An arginine on a strand of the target, a carboxypeptidase family protein from Actinomycetes, offers a binder its charge, its long side chain and its backbone all at once. The binder here is a nanobody, numbered sequentially rather than by an antibody scheme.

Target: MLGIVRRSALAGALAMSLAVATVGFAPPSAAATPPYGLLKLVFRCAHVGSVSVKVVGPGVAASARDDNGTHYFRGRPGAYRVKRLANGRIAPRSRLIQIPKFSTRTVNVCSLKWPGRP

Starting nanobody: QLQLVESGGGLVQPGGSLRLSCEASGFTLSTYDMAWYRQAPGKQRELVAVISTSGRPNYADSVKGRFTISRDNAKNTVYLQMNSLRPEDTAIYYCAKLDDESPQIFKMYWGKGTPVTVSS

Predicted structure:
């Protein structure tokens, strides 16, 4: 009676490569990795003191306040209304800013001119 | 005192690889999202990669598939493995700590940067 010998050893070697391949990739939910955009809020406000800003978009509102510093807003790509609040020394302003994915848009909060119309 | 110290930059030929390190001191790295940014001469600083506290990475489209961000919380260190380097990857690379103030608002704290030059 002749046994079949030539198959089992090669099957064992193939199993090693499968274990390595699965570690290298996350589950297929790349659609759940949303792109972000940033709004860089620069507070150079020594001449007017602390100033507050609100950032408003679909289903989101956030605030930052500073007299000297930088804060970042993160959100999904889209249009955001950026509102600078009055503090008695600087006028209120409001503007619409588009924030593309993986981009940063800068607002100089205490600038005497904001680009475009309020 | 809070410090972020980048290392591992240098001169490399196109198609080469570098591994950047960012060692944190003065805070516990595991409690913050961490990022790599880069700034080429005359350009704005741009996001390269970010890694969450749970270790989930996100990449800029220009580096996806070539760069890998990772963290080693036991060593208080973040890494950037850069493969298949191109001349347009030439920049100063900065490590950043993202310090959340609210779900959408944060401050960044920057390291001094490490220069990377990709040139033949």
């Amino acid at each position: 009676m002749l046994g079949i010998v030539r198959r089992s050893a090669l099957a064992g070697a193939l199993a090693m490569s499968l274990a390595v391949a699965t570690v290298g990739f996350a589950p297929p939910s790349a659609a759940a990795t949303p792109p972000y955009g940033l709004l860089k809020l620069v507070f150079r406000c020594a001449h007017v003191g602390s100033v507050s800003v609100k950032v408003v978009g679909p289903g989101v509102a956030a605030s930052a306040r500073d007299d000297n510093g930088t804060h970042y807003f993160r959100g999904r790509p889209g249009a955001y209304r950026v509102k600078r609040l009055a503090n008695g020394r600087i006028a209120p302003r409001s503007r619409l800013i588009q924030i593309p994915k993986f981009s940063t848009r800068t607002v100089n909060v205490c600038s005497l001119k904001w680009p475009g119309r309020p | 005192q809070l410090q972020l110290v980048e290392s591992g930059g240098g001169l490399v030929q196109p198609g080469g690889s570098l591994r950047l390190s960012c060692e944190a001191s003065g805070f516990t790295l595991s409690t913050y999202d961490m990022a790599w940014y880069r700034q080429a001469p005359g350009k704005q600083r741009e996001l390269v990669a970010v890694i969450s506290t749970s270790g989930r990475p996100n990449y800029a489209d220009s580096v996806k598939g070539r760069f890998t961000i990772s963290r080693d919380n036991a060593k208080n260190t973040v890494y950037l493995q850069m493969n298949s380097l191109r001349p347009e990857d030439t920049a100063i690379y900065y490590c950043a700590k993202l310090d959340d103030e609210s779900p959408q608002i944060f401050k960044m704290y920057w390291g001094k940067g490490t220069p990377v030059t990709v040139s033949s």

That arginine, Arg74, forms a salt bridge with Asp100 in the nanobody's CDR3 loop. Further along the loop, Gln104 and Phe106 pair backbone to backbone with target Arg74 and Tyr72, respectively. Every structure here, and every gain, loss or tie, is a computational estimate rather than a measurement. Each trial makes substitutions in the best nanobody so far, the baseline.

## Trial 1: N58G+Y59W+F106G

N58G+Y59W+F106G underperforms badly in silico. In the baseline, CDR2 residues Asn58 and Tyr59 only graze the target, whereas Phe106 lies against target Leu38, Tyr72 and Arg74. Losing that ring is the likeliest cause, but the variant has no reliable pose and the substitutions cannot be separated.

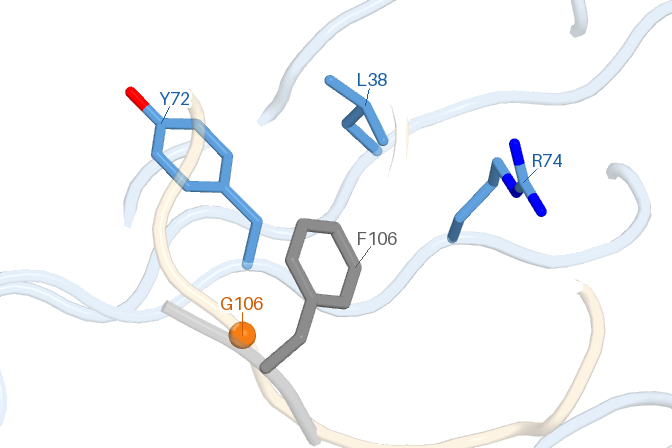
F106G beside target Leu38, Tyr72 and Arg74, with the old side chain gray, the new orange and target residues blue. These views use one predicted model apiece and draw its polar contacts as dashes; the description keeps to bonds found in a majority of the models.

## Trial 2: K107F

With K107F, the design underperforms by a wide margin and cannot be placed confidently. Binder Lys107 forms a salt bridge with target Asp66 and rests on His71. A phenyl ring might still meet the histidine, but it has no charge to offer the aspartate.

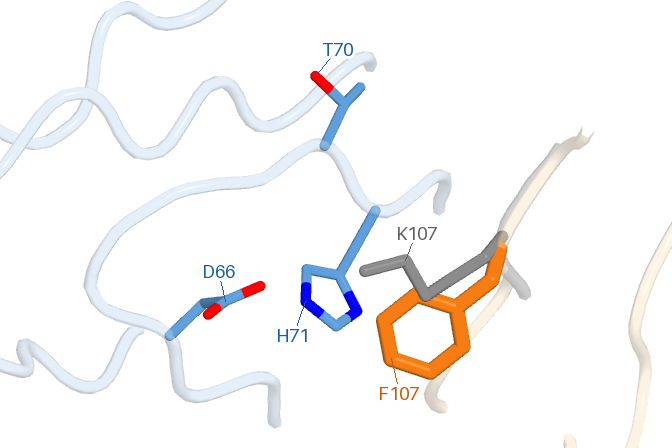
K107F overlaid on the baseline pose, near target Asp66, Thr70 and His71.

## Trial 3: R56G+L98I+I105L

R56G+L98I+I105L underperforms heavily, yielding no dependable pose. Binder Arg56 and Leu98 only brush the target, while Ile105 sits against target Ala62 and Phe73. Leucine branches further from the backbone and may fit that spot poorly, though the new glycine could also loosen CDR2.

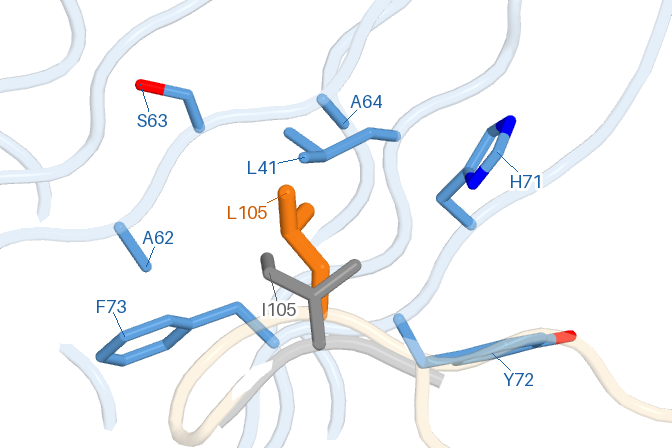
I105L overlaid on the baseline pose, near target Ala62, Ser63 and Phe73.

## Trial 4: R56N+N58S+I105Q

The baseline far outperforms R56N+N58S+I105Q in silico. Both CDR2 positions touch the target lightly, so I suspect the polar glutamine, which replaces hydrophobic packing against target Ala62 and Phe73. Without a credible pose or a lone substitution, that remains an inference.

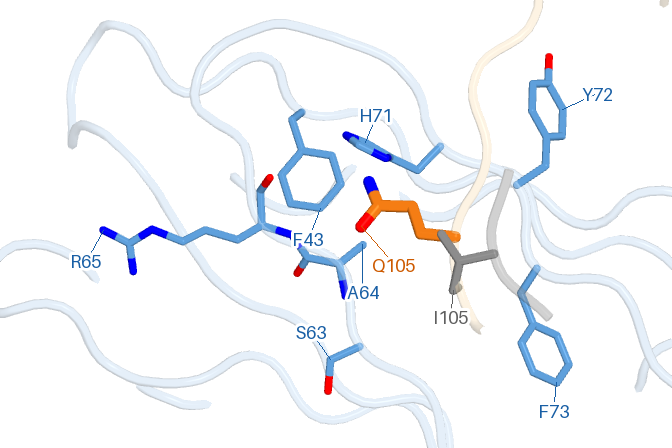
I105Q overlaid on the baseline pose, near target Ser63, Ala64 and Phe73.

## Trial 5: E101T

E101T alone underperforms severely. Binder Glu101 hydrogen-bonds to target His71, and threonine is probably too short to do the same, although the variant gives no trustworthy pose in which to check.

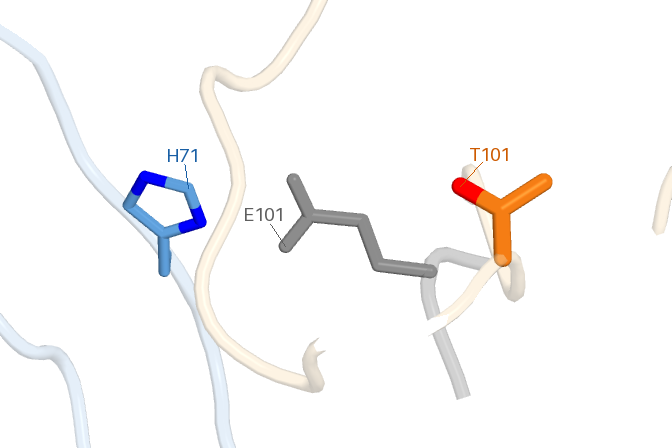
E101T overlaid on the baseline pose, near target His71.

## Trial 6: K107R

K107R performs on a par with the baseline, so lysine stays. Arginine preserves the salt bridge to target Asp66 and the contact with His71, adding a hydrogen bond to the Thr70 backbone without evident benefit. Set beside phenylalanine, this suggests that a long, positive side chain is what counts.

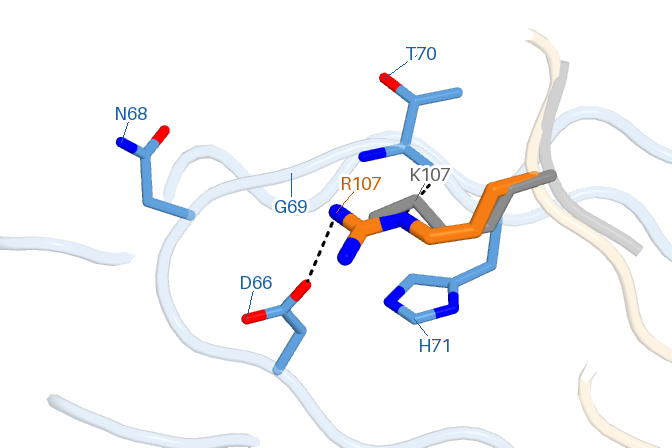
K107R near target Asp66, Thr70 and His71, with the old binder overlaid on the new pose.

## Trial 7: D100E

D100E roughly ties in silico and is not kept. Either acid forms the salt bridge with target Arg74, whose flexibility presumably accommodates the extra methylene.

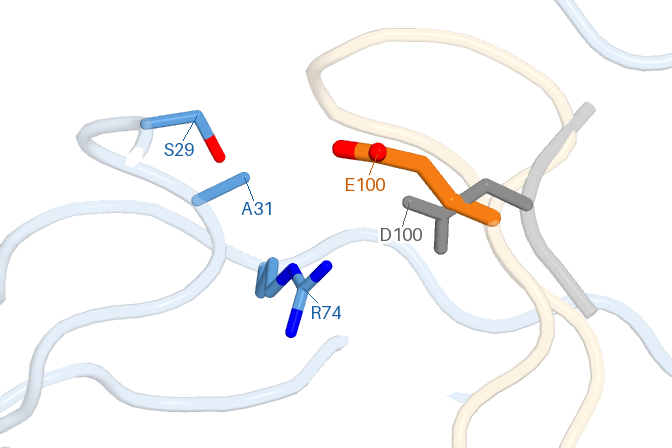
D100E beside target Ser29, Ala31 and Arg74.

## Trial 8: Q104H

Q104H outperforms the baseline in silico and is carried forward. Histidine retains glutamine's packing against target Val60 and Phe73 and the backbone pairing with Arg74, and makes a further hydrogen bond to the Arg74 backbone. Binder Lys107 also gains one to the backbone of target Thr70. The more rigid side chain may help seat CDR3 along the strand.

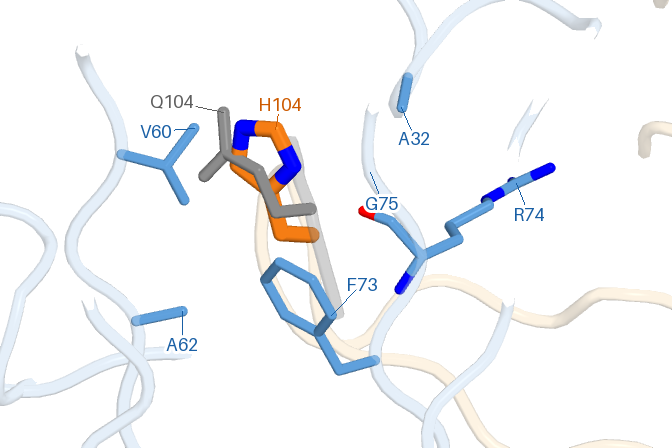
Q104H near target Val60, Phe73 and Arg74, with the old binder overlaid on the new pose.

## Trial 9: P103M+H104Q+I105M

P103M+H104Q+I105M greatly underperforms the new baseline, and its placement is uncertain. It undoes the histidine gain, removes a proline that may brace the loop, and puts flexible methionine where isoleucine fits against target Ala62, Ser63 and Phe73. Any of these could contribute.

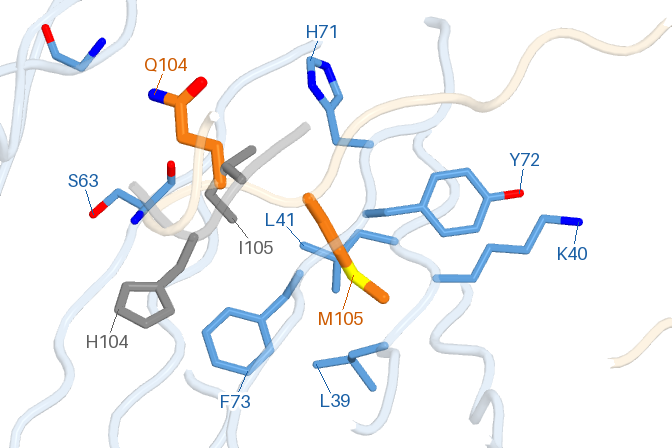
H104Q+I105M overlaid on the baseline pose, near target Ser63, Tyr72 and Phe73.

## Trial 10: M108I

With M108I, the design outperforms in silico and becomes the baseline. Both side chains lean on target Tyr72. Elsewhere, binder Asp33 loses a salt bridge it had acquired with target Arg74, and binder Lys64 approaches the like-charged target Lys101, so the contacts do not explain the gain. Isoleucine's preference for an extended backbone is one possibility.

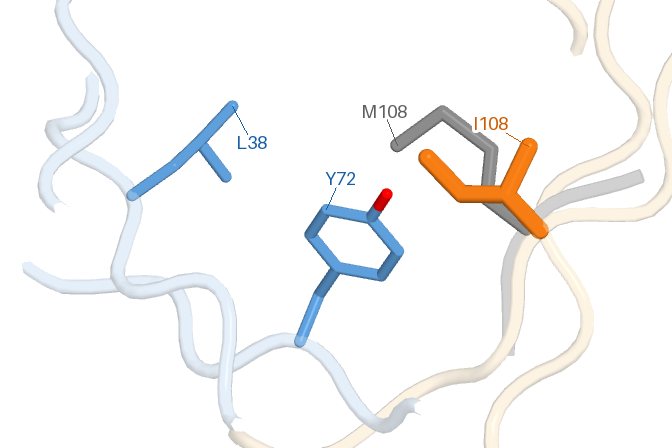
M108I beside target Leu38 and Tyr72.

## Trial 11: Y59V+S102R+F106Y

Y59V+S102R+F106Y underperforms sharply, with no convincing pose. Binder Tyr59 and Ser102 make only marginal contact, but arginine at 102 would bring positive charge near target Arg74. The hydroxyl added at 106 may also disturb packing against target Leu38 and Tyr72. Neither idea is tested alone.

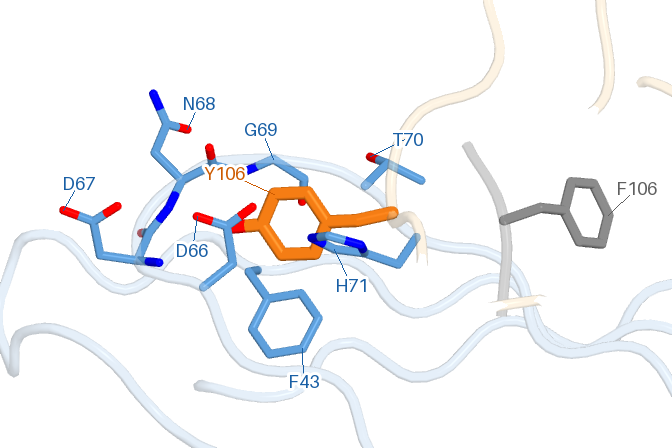
F106Y overlaid on the baseline pose, with target Phe43, Asp66 and His71.

## Trial 12: E101M+S102R+H104A

In silico, E101M+S102R+H104A underperforms by a long way. Binder Met101 loses the hydrogen bond to target His71, and Ala104 gives up histidine's packing and hydrogen bonds. Binder Arg102 packs against and hydrogen-bonds to target Tyr36, but sits near the positive Arg74. The pose shifts, restoring the binder's Asp33 salt bridge while its Tyr37 replaces Phe106 against target Leu38. The new contacts apparently cannot repay what CDR3 loses.

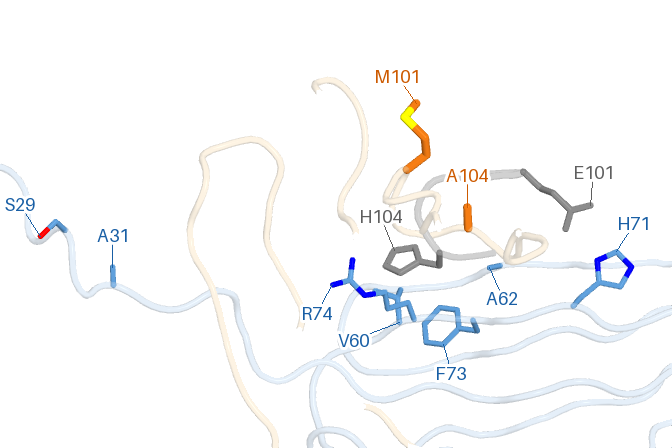
E101M+H104A beside target Val60, His71, Phe73 and Arg74.

## Trial 13: P57A+N58M+L98F

P57A+N58M+L98F outperforms the baseline in silico, and all three substitutions are kept. Where binder Asn58 met only target Pro34, methionine spreads across Pro34, Pro35, Tyr36 and Phe102. Binder Phe98 settles against Tyr36, which leucine only skimmed, while Ala57 hardly reaches Pro34.

Binder Asp33 now bonds to target Tyr36 and Arg74, and binder Ser52 meets Pro34, although the salt bridge from binder Asp61 to target Lys101 is lost. Better coverage of this proline-rich, aromatic patch plausibly explains the gain, but the credit belongs to the set.

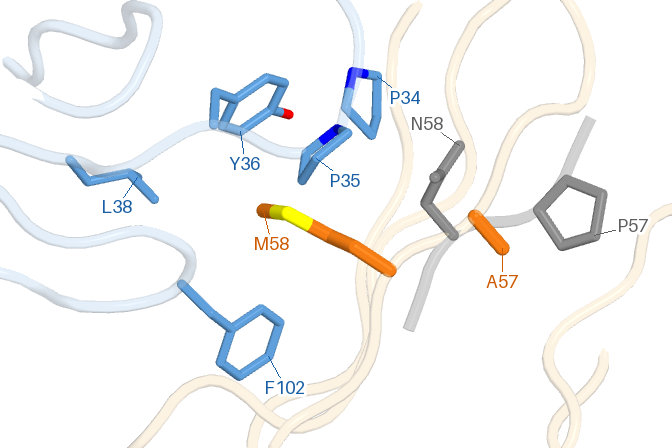
P57A+N58M beside target Pro34, Pro35, Tyr36 and Phe102.

## Trial 14: M58W+E101Q+I105N

M58W+E101Q+I105N underperforms drastically and leaves the pose unresolved. Tryptophan may be too bulky for methionine's place, glutamine removes the charge facing target His71, and asparagine puts a polar group by target Phe73. Their shares of the loss are unknown.

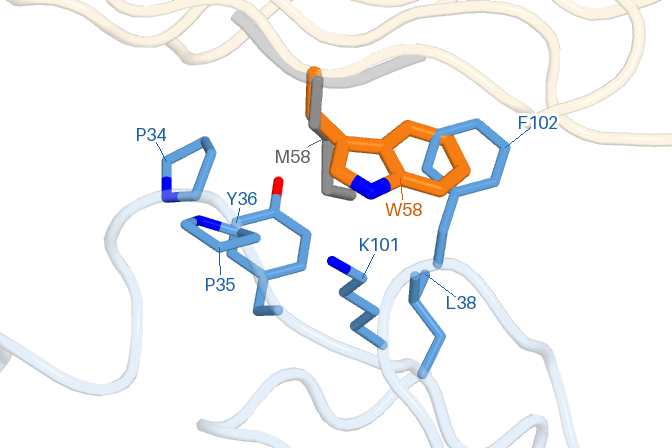
M58W overlaid on the baseline pose, near target Pro34, Pro35, Tyr36 and Phe102.

## Trial 15: D100T

D100T plainly underperforms in silico. Threonine scarcely contacts target Arg74, so this position's salt bridge goes, as does the hydrogen bond from binder Asp33 to target Tyr36. New packing of binder His104 on target Ala32 does not compensate. Since glutamate is tolerated, charge seems to matter more than length.

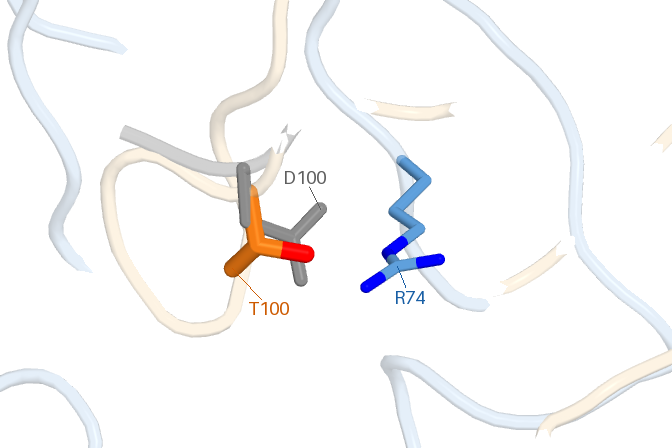
D100T beside target Arg74.

## Trial 16: A57V

A57V comes out about level with the baseline, which keeps alanine. Either residue merely grazes target Pro34, and binder His104 trades contact with target Ala31 for Ala32.

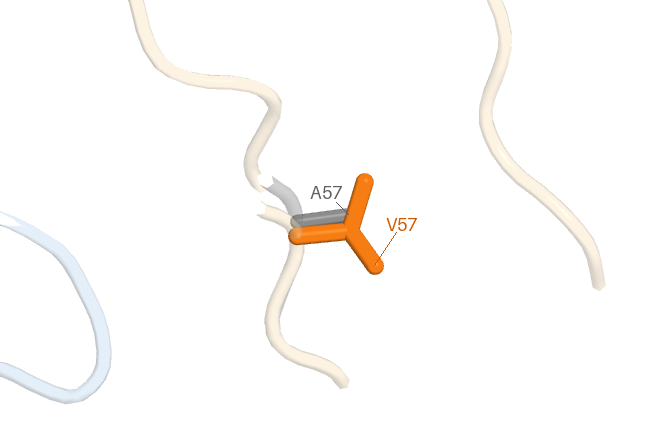
A57V, with no target residue close enough to draw.

## Trial 17: A57W

A57W essentially matches the baseline in silico and is not adopted. Even tryptophan makes only glancing contact with target Pro34, suggesting that this side chain points away from the interface.

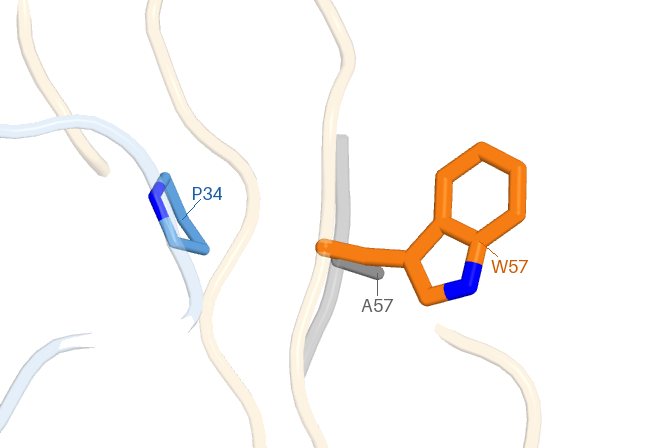
A57W beside target Pro34.

## The resulting design

The best design comes from trial 13 and carries P57A+N58M+L98F+Q104H+M108I. It far outperforms the start in silico, with a confidently predicted interface.

Final nanobody: QLQLVESGGGLVQPGGSLRLSCEASGFTLSTYDMAWYRQAPGKQRELVAVISTSGRAMYADSVKGRFTISRDNAKNTVYLQMNSLRPEDTAIYYCAKFDDESPHIFKIYWGKGTPVTVSS

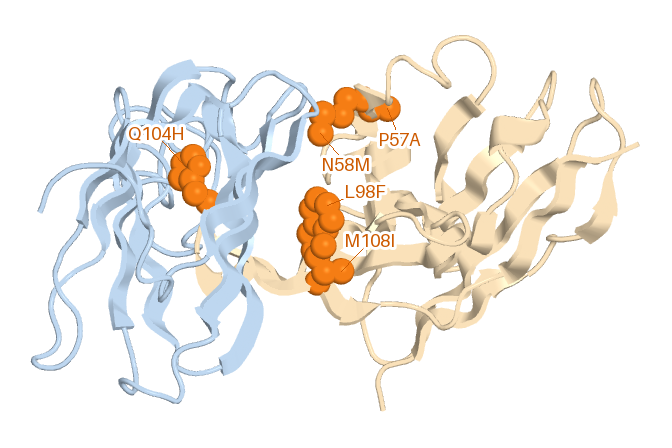
The final complex, with the target pale blue, the binder pale orange and side chains that differ from the start as orange spheres.

## What this target wants

The predictions favor a CDR3 that pairs its backbone with the target strand at Tyr72 and Arg74 and packs closely around it, using histidine at 104, isoleucine at 105 and 108, and phenylalanine at 106. Single substitutions support 104 and 108. The case for 105 and 106 rests on their contacts and on combined substitutions that all fare much worse.

Around this core, they favor an acid at 100 for target Arg74, glutamate at 101 for His71, and lysine or arginine at 107 near Asp66, although the final model shows Lys107 only packing against His71. The target patch around Pro34 and Tyr36 appears to suit hydrophobic side chains, with binder Met58 and Phe98 favored as part of a set. Position 57 accepts small or large residues.

The predictions argue against removing the charges at 100, 101 or 107 and, less certainly, against shrinking 104 or 106, making 105 polar, or placing a positive residue at 102 beside target Arg74.